# Shaping a nanobody against an Immunity 22 family protein

A tryptophan, with its broad aromatic ring, sits in a loop of our target, an Immunity 22 family protein from a Planctomycetales bacterium. The site it belongs to also takes in a strand, part of a helix and several acidic side chains.

The target sequence: MLINDAHIWVAHFESEDALEQYMEETYDEDNDDAPISQFAADQGQAFYDHDLVYAQFHDSPTARALVEGWGFPEESVATVVQAIVELNAPNANVCFVADKDEFDQPCSIKGNGYELWYVGQFDGCSM

The starting nanobody: QVQLQESGGGLVQAGGSLRLSCAASGNLVIHMPFGWYRQAPGKEREFVAAIGYSGSTYYADSVKGRFTISRDNAKNTVYLQMNSLKPEDTAVYYCASRSGTYWGQGTQVTVSS

Backbone model:
Amino acid sequence: MLINDAHIWVAHFESEDALEQYMEETYDEDNDDAPISQFAADQGQAFYDHDLVYAQFHDSPTARALVEGWGFPEESVATVVQAIVELNAPNANVCFVADKDEFDQPCSIKGNGYELWYVGQFDGCSM
Amino acid sequence: QVQLQESGGGLVQAGGSLRLSCAASGNLVIHMPFGWYRQAPGKEREFVAAIGYSGSTYYADSVKGRFTISRDNAKNTVYLQMNSLKPEDTAVYYCASRSGTYWGQGTQVTVSS
């Protein structure tokens, strides 16, 4: 599994259970256009390859903690961290990473009990 | 943070079998992929097998047909079934995730001739 160029979001969710429900997948055999998850719906599409989309919940992380462990080289980590800091995303505790080709128009979303901030597209991710 | 705990290693005669397990715990990681790596004395750590969230599997050539990786997503656990073991399979086996971002402490597998 290799993601080299990735979309990144940070997010606030109230709990790990909330994140798990958000990412829960359902497949409607009668309707291929039905989004497979709330994440898919929020990003305006029905589908993504779940082998190319990841998220991690953190307990009270720094911006750096959100980015560490996705395989970015150190100089790229600094760039992504700076972008997160400039977003002013209060209490962000989740990082989403997806291969660049899995989402056409990634976007920030504010939902009921959660918020996602789209950070940008960055190369150097090694998943 | 995520913790990985291997179990199931041991001493086995050539031609025998072992099943390794790796349990993941800690903060939730959605769609977490897993892999097994091994390191024999005096050698670099090498890839053995990997499994994606979808169940797609990948194997090093040296183990194809003898080893099987599987996962139980409900238990957050990954398995490595090792059959037809050879002395050259002797190594510390490590469970890993996200291409080595998280590692277990390793479990020793020793295959005697």

All structures and outcomes here are model predictions, and experiments might show otherwise. Numbering runs sequentially along each chain, without an antibody scheme.

At the start, the binder's CDR1 loop pairs backbone to backbone with target Ala55 and Phe57. CDR2 meets target His50 and Asp51, while CDR3 reaches target Gly69 and that tryptophan, Trp70. Every mutation is in the binder, and each mutant is compared with the parent sequence, the best design so far.

## Ile30Thr + Tyr53His + Ser99His

What happens with threonine at 30 and histidines at 53 and 99? The mutant scores far below the parent sequence and has no reliable pose. Binder Ile30 lies against target Leu19, Met23 and Ala55, a greasy patch that may suit polar threonine poorly. Binder Tyr53's contact with target His50 is also at stake, so the cause stays open.

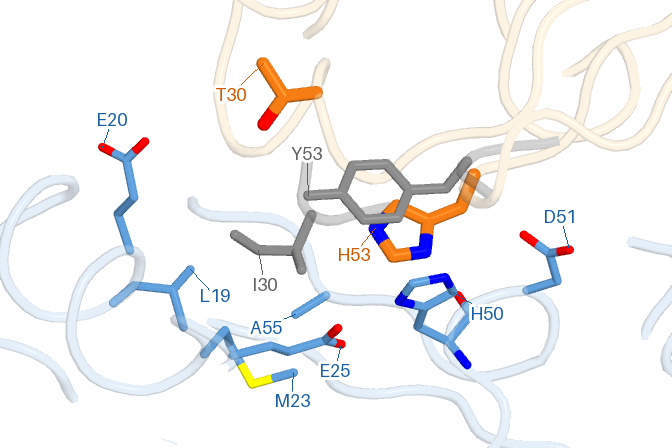
Tyr53His and Ile30Thr overlaid on the parent pose near target Leu19, Met23 and His50, with old side chains gray, new ones orange and target residues blue. Each close-up shows one of several predicted models, with close polar atoms joined by dashes; the text goes by what most predictions agree on, which may be fewer bonds.

## Ile30Pro + Tyr53Phe + Ser54Asn

How do proline, phenylalanine and asparagine fare? Together they score far below the parent sequence, and the model cannot place the binder with confidence. Proline lacks a backbone NH, which could disrupt binder Ile30's pairing with target Ala55. Binder Ser54's hydrogen bonds to target Asp51 may suffer too.

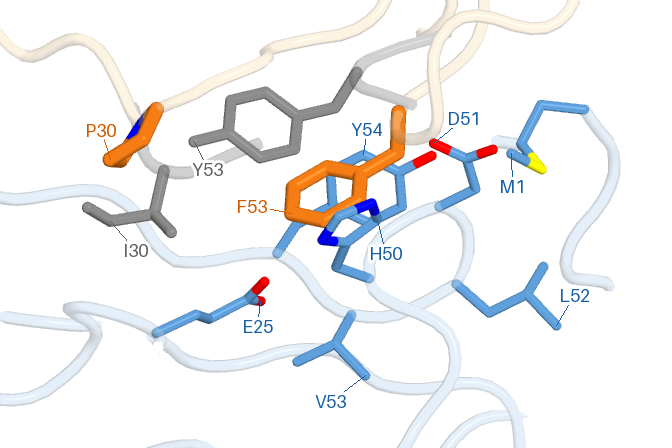
Tyr53Phe and Ile30Pro overlaid on the parent pose near target His50, Asp51 and Tyr54.

## Ser54Ile

Does the hydroxyl at binder position 54 matter? This mutant is predicted to bind far more weakly, with an uncertain pose. Serine bonds to target Asp51 through both backbone and side chain. Isoleucine's side chain offers a carboxylate no hydrogen bond, which probably explains the loss.

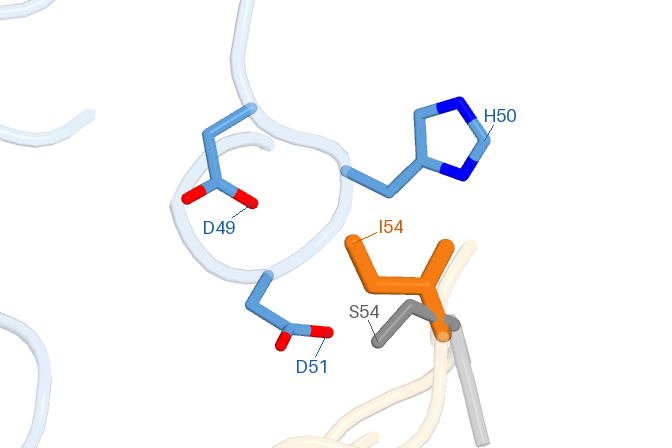
Ser54Ile beside target Asp49, His50 and Asp51.

## Val29Ile + Arg98Val + Ser99Gly

What if CDR1 gains a little bulk while CDR3 sheds some? The mutant scores far above its parent and becomes the new parent sequence. Binder Val29 touches target Gln56, whereas isoleucine also reaches Tyr54 and Trp70. Binder Val98 gives up arginine's hydrogen bonds to target Gln56 and Gly69 but stays against Trp70 and Met127. Binder position 99 remains peripheral. Nonpolar contact around the tryptophan may outweigh the lost bonds, though no mutation is tested alone.

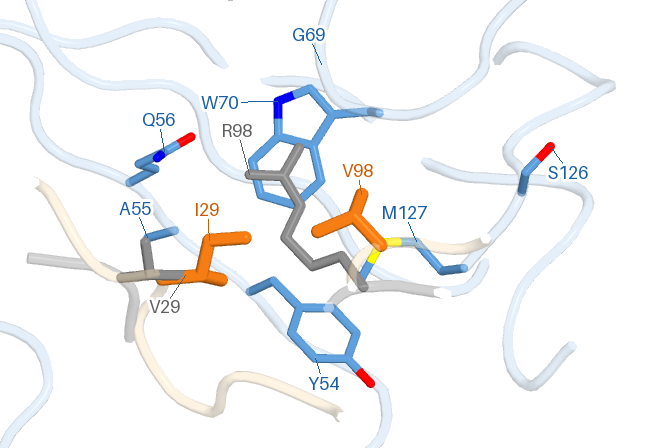
Arg98Val and Val29Ile among target Tyr54, Gln56, Trp70 and Met127.

## His31Ser + Ser54Lys + Val98Leu

Can serine, lysine and leucine take over these positions? Predicted binding is far weaker, and no dependable pose emerges. Binder His31 hydrogen-bonds to target Glu25 and the backbones of His50 and Val53, a network serine is probably too short to span. Binder Ser54, already sensitive on its own, is replaced as well.

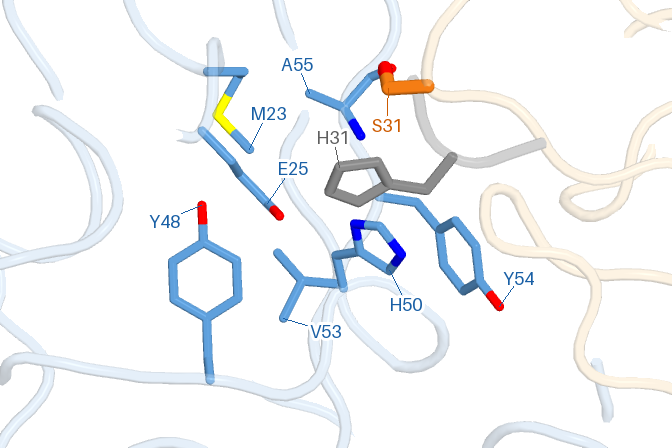
His31Ser near target Glu25, His50, Val53 and Tyr54.

## Ile30Arg + Tyr53Trp + Tyr58Arg

What do two arginines and a tryptophan bring to an acidic target? A score far below the parent's, with the docking unresolved. Binder Arg30 would put charge against target Leu19 and Met23, and binder Trp53 might crowd target His50. Binder Tyr58 only grazes the target, making it a less likely cause.

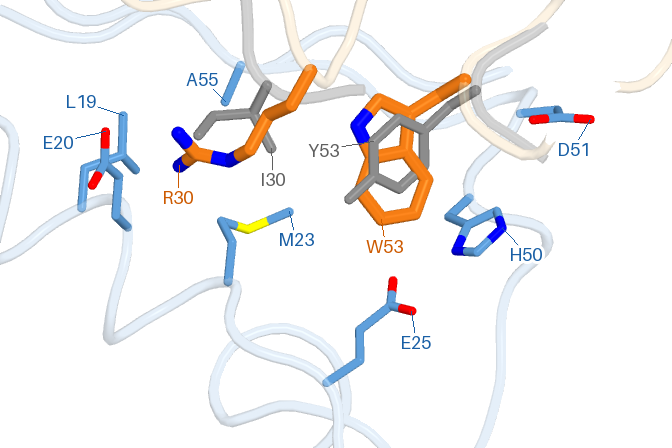
Ile30Arg and Tyr53Trp overlaid on the parent pose near target Leu19, Met23 and His50.

## Ile30Lys + Gly52Ser + Tyr102Gly

What about lysine at 30, with serine at 52 and glycine at 102? The mutant scores far below the parent sequence and lacks a trustworthy pose. Binder Gly52 and Tyr102 merely brush target Asp51 and Gln56, so suspicion falls on replacing the well-packed Ile30 with a charge, though that remains an inference.

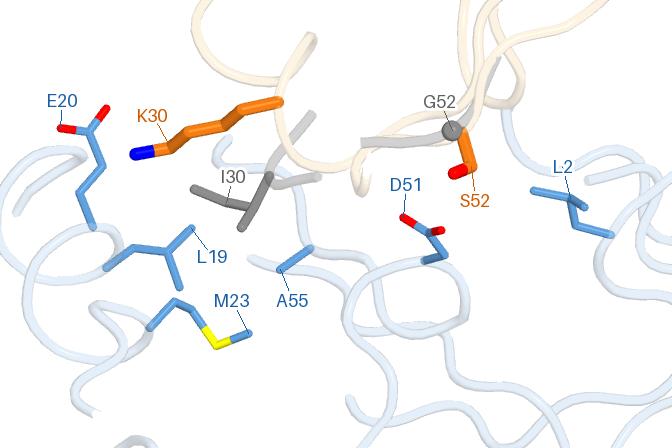
Ile30Lys and Gly52Ser overlaid on the parent pose near target Leu19, Met23 and Asp51.

## Tyr53Thr + Ser54His + Gly99Ala

How does CDR2 respond when its ring moves one position along, with alanine added in CDR3? The mutant is predicted to bind far more weakly, in no clear orientation. Threonine probably cannot cover target His50 as binder Tyr53 does, and histidine may not reproduce serine's close bonding to target Asp51.

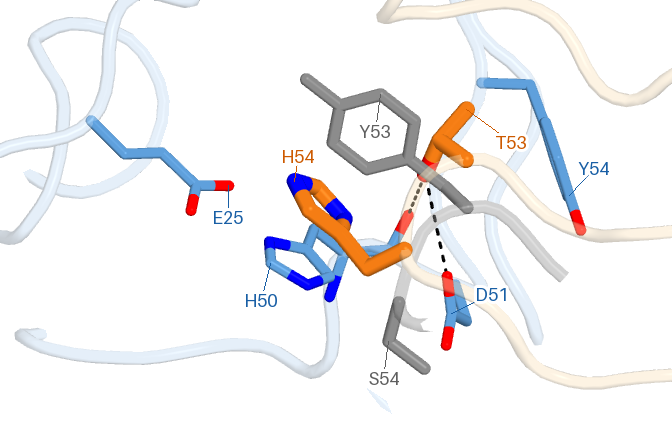
Ser54His and Tyr53Thr near target His50 and Asp51.

## Thr101Leu

Does binder position 101 need a polar side chain? The mutant scores level with the parent sequence, which is retained. Leucine loses threonine's hydrogen bond to the backbone of target Gly69 but still rests against that residue. The bond apparently adds little.

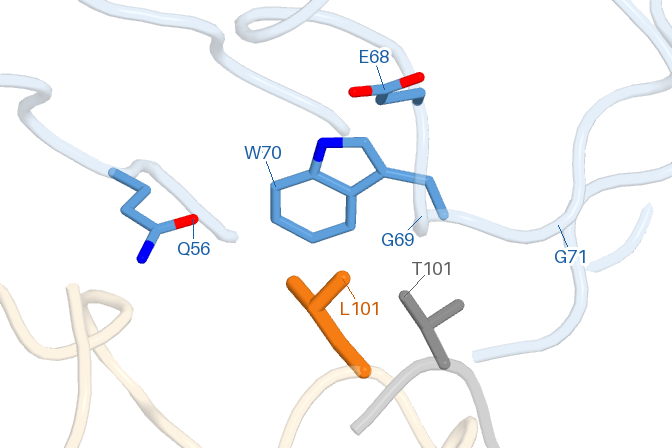
Thr101Leu beside target Glu68, Gly69 and Trp70.

## Ile29His

Would a ring suit the binder position facing target Tyr54, Gln56 and Trp70? Histidine scores far below isoleucine, leaving the pose in doubt. Its flat, polar imidazole seems a poor match for a space that accepts aliphatic side chains.

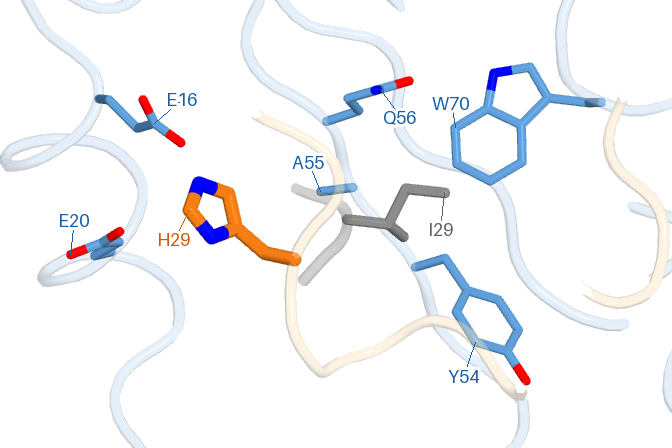
Ile29His overlaid on the parent pose near target Tyr54, Gln56 and Trp70.

## Gly52Thr

What does a side chain at binder position 52 do? Threonine is predicted to bind more tightly and is carried forward. Glycine scarcely reaches target Asp51, whereas threonine both presses against it and forms a hydrogen bond. As the only mutation it earns the credit, probably by giving the carboxylate another partner.

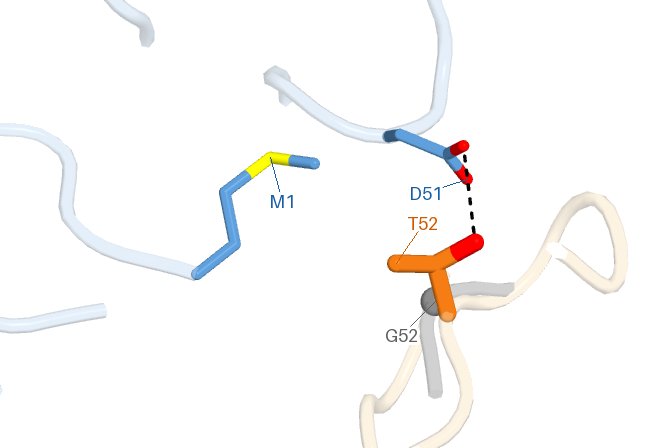
Gly52Thr beside target Met1 and Asp51.

## Leu28Ile + Thr57Ala + Thr101Leu

What comes of these changes across all three loops? The score is essentially unchanged, and the parent sequence stays. Binder Leu28 by now only skims target Glu16, Ala55 and Gln56, and isoleucine does no more. Binder position 57 has no steady contact, and Leu101 again drops the bond to target Gly69.

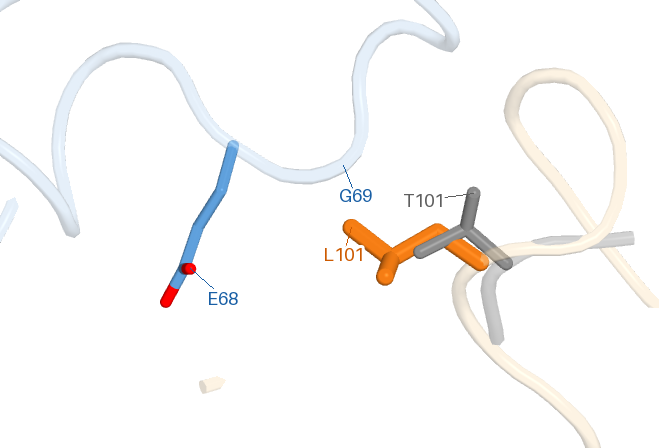
Thr101Leu beside target Glu68 and Gly69.

## Leu28Ile + Ile29Met + Tyr58Asp

And if Leu28Ile comes with methionine at 29 and aspartate at 58? This mutant scores above its parent and replaces it. Binder Ile28 now nestles against target Glu16, Leu19 and Glu20, its backbone bonding to Glu16, Gln56 and Phe57. Binder Met29 keeps only target Gln56, but binder Met32 picks up Trp70. Binder Asn27 gains a bond to target Asp59, while it and Tyr102 lose bonds to target Gln56. Binder Asp58 makes no lasting contact. Since Leu28Ile brings no gain in the previous mutant, the combination may be reseating CDR1.

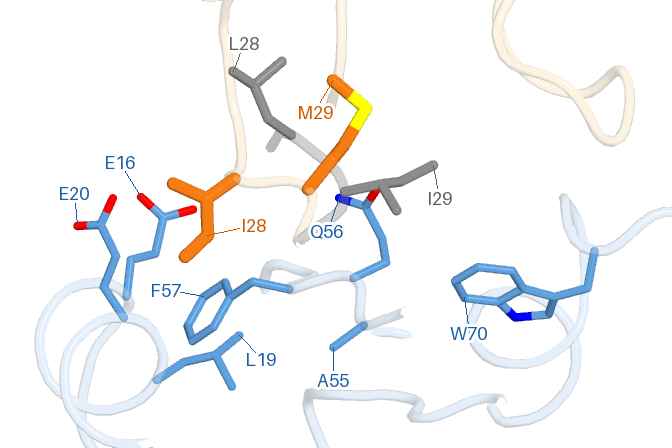
Leu28Ile and Ile29Met near target Glu16, Leu19, Gln56 and Phe57.

## Ser54Ile

How does isoleucine at 54 fare with binder Thr52 nearby? It scores far below the parent sequence, although this time the complex can be modelled. It touches target His50 and Asp51 and keeps the backbone bond to Asp51, but the side-chain bond is gone. Added packing apparently cannot replace the hydroxyl.

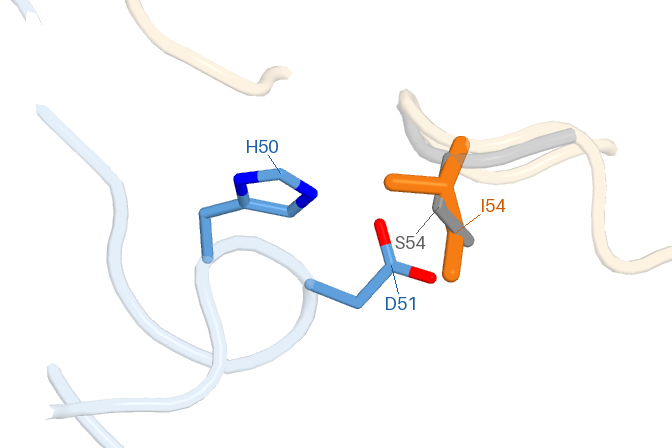
Ser54Ile beside target His50 and Asp51.

## Ile30Val + Pro33Val + Gly99Ala

What about small nonpolar substitutions? The mutant is predicted to bind more weakly. Binder Val30 keeps isoleucine's partners, Val33 keeps target Tyr54 but loses Met127, and Ala99 stays marginal. Binder Asn27 and Ile28 lose their holds on target Asp59 and Glu16, respectively, while contacts with target Gln56 and Trp70 return. CDR1 may have shifted, but no single mutation can be blamed.

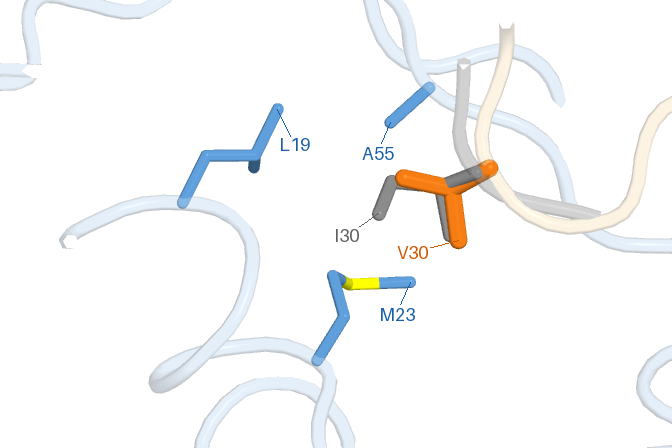
Ile30Val against target Leu19, Met23 and Ala55.

## His31Met + Thr52Ala + Gly99Tyr

What if two polar contacts turn nonpolar and position 99 gains a ring? The score falls far below the parent's, with no convincing pose. Methionine cannot recreate binder His31's network, and alanine lacks the hydroxyl that binder Thr52 offers target Asp51. Binder Tyr99 might also crowd the target's Trp70 loop.

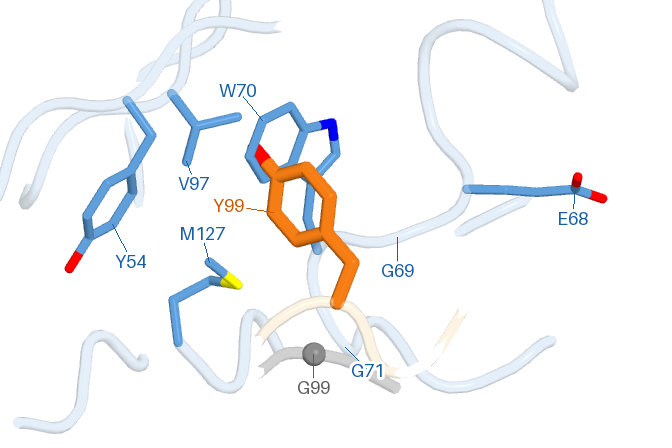
Gly99Tyr overlaid on the parent pose near target Gly69, Trp70 and Met127.

## The final design and the target's preferences

The best design carries Leu28Ile + Val29Met + Gly52Thr + Tyr58Asp + Arg98Val + Ser99Gly. It scores far above the start, with a confidently predicted interface.

Its sequence: QVQLQESGGGLVQAGGSLRLSCAASGNIMIHMPFGWYRQAPGKEREFVAAITYSGSTDYADSVKGRFTISRDNAKNTVYLQMNSLKPEDTAVYYCASVGGTYWGQGTQVTVSS

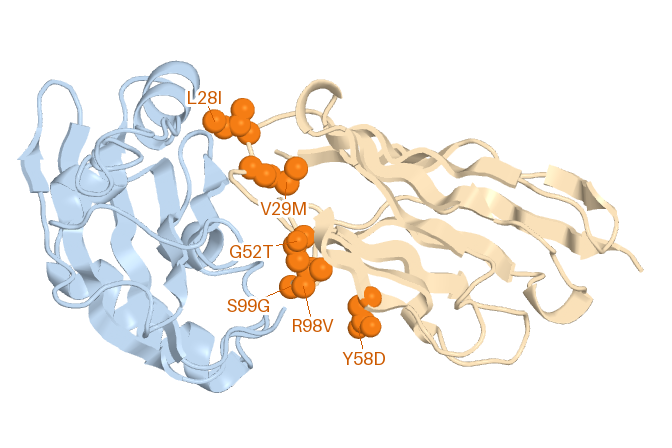
The final complex, target pale blue and binder pale orange, with side chains that differ from the start as orange spheres.

So what does this target want? The predictions favor a CDR1 paired with the target's strand, with binder Ile28 against the helix, Ile30 on the Leu19 and Met23 patch, and His31 bonding to Glu25 and nearby backbone. They favor a flexible or branched nonpolar side chain at binder position 29, and nonpolar Met32, Pro33 and Val98 around target Tyr54, Trp70 and Met127. The clearest preference is for small hydroxyl side chains at binder positions 52 and 54, both facing target Asp51, with binder Tyr53 against target His50 between them.

Binder position 101 accepts threonine or leucine. The predictions argue directly against histidine at 29 and isoleucine at 54. They also discourage charge, polarity or proline at 30 and replacing His31 or Tyr53, though that evidence comes only from combined mutations.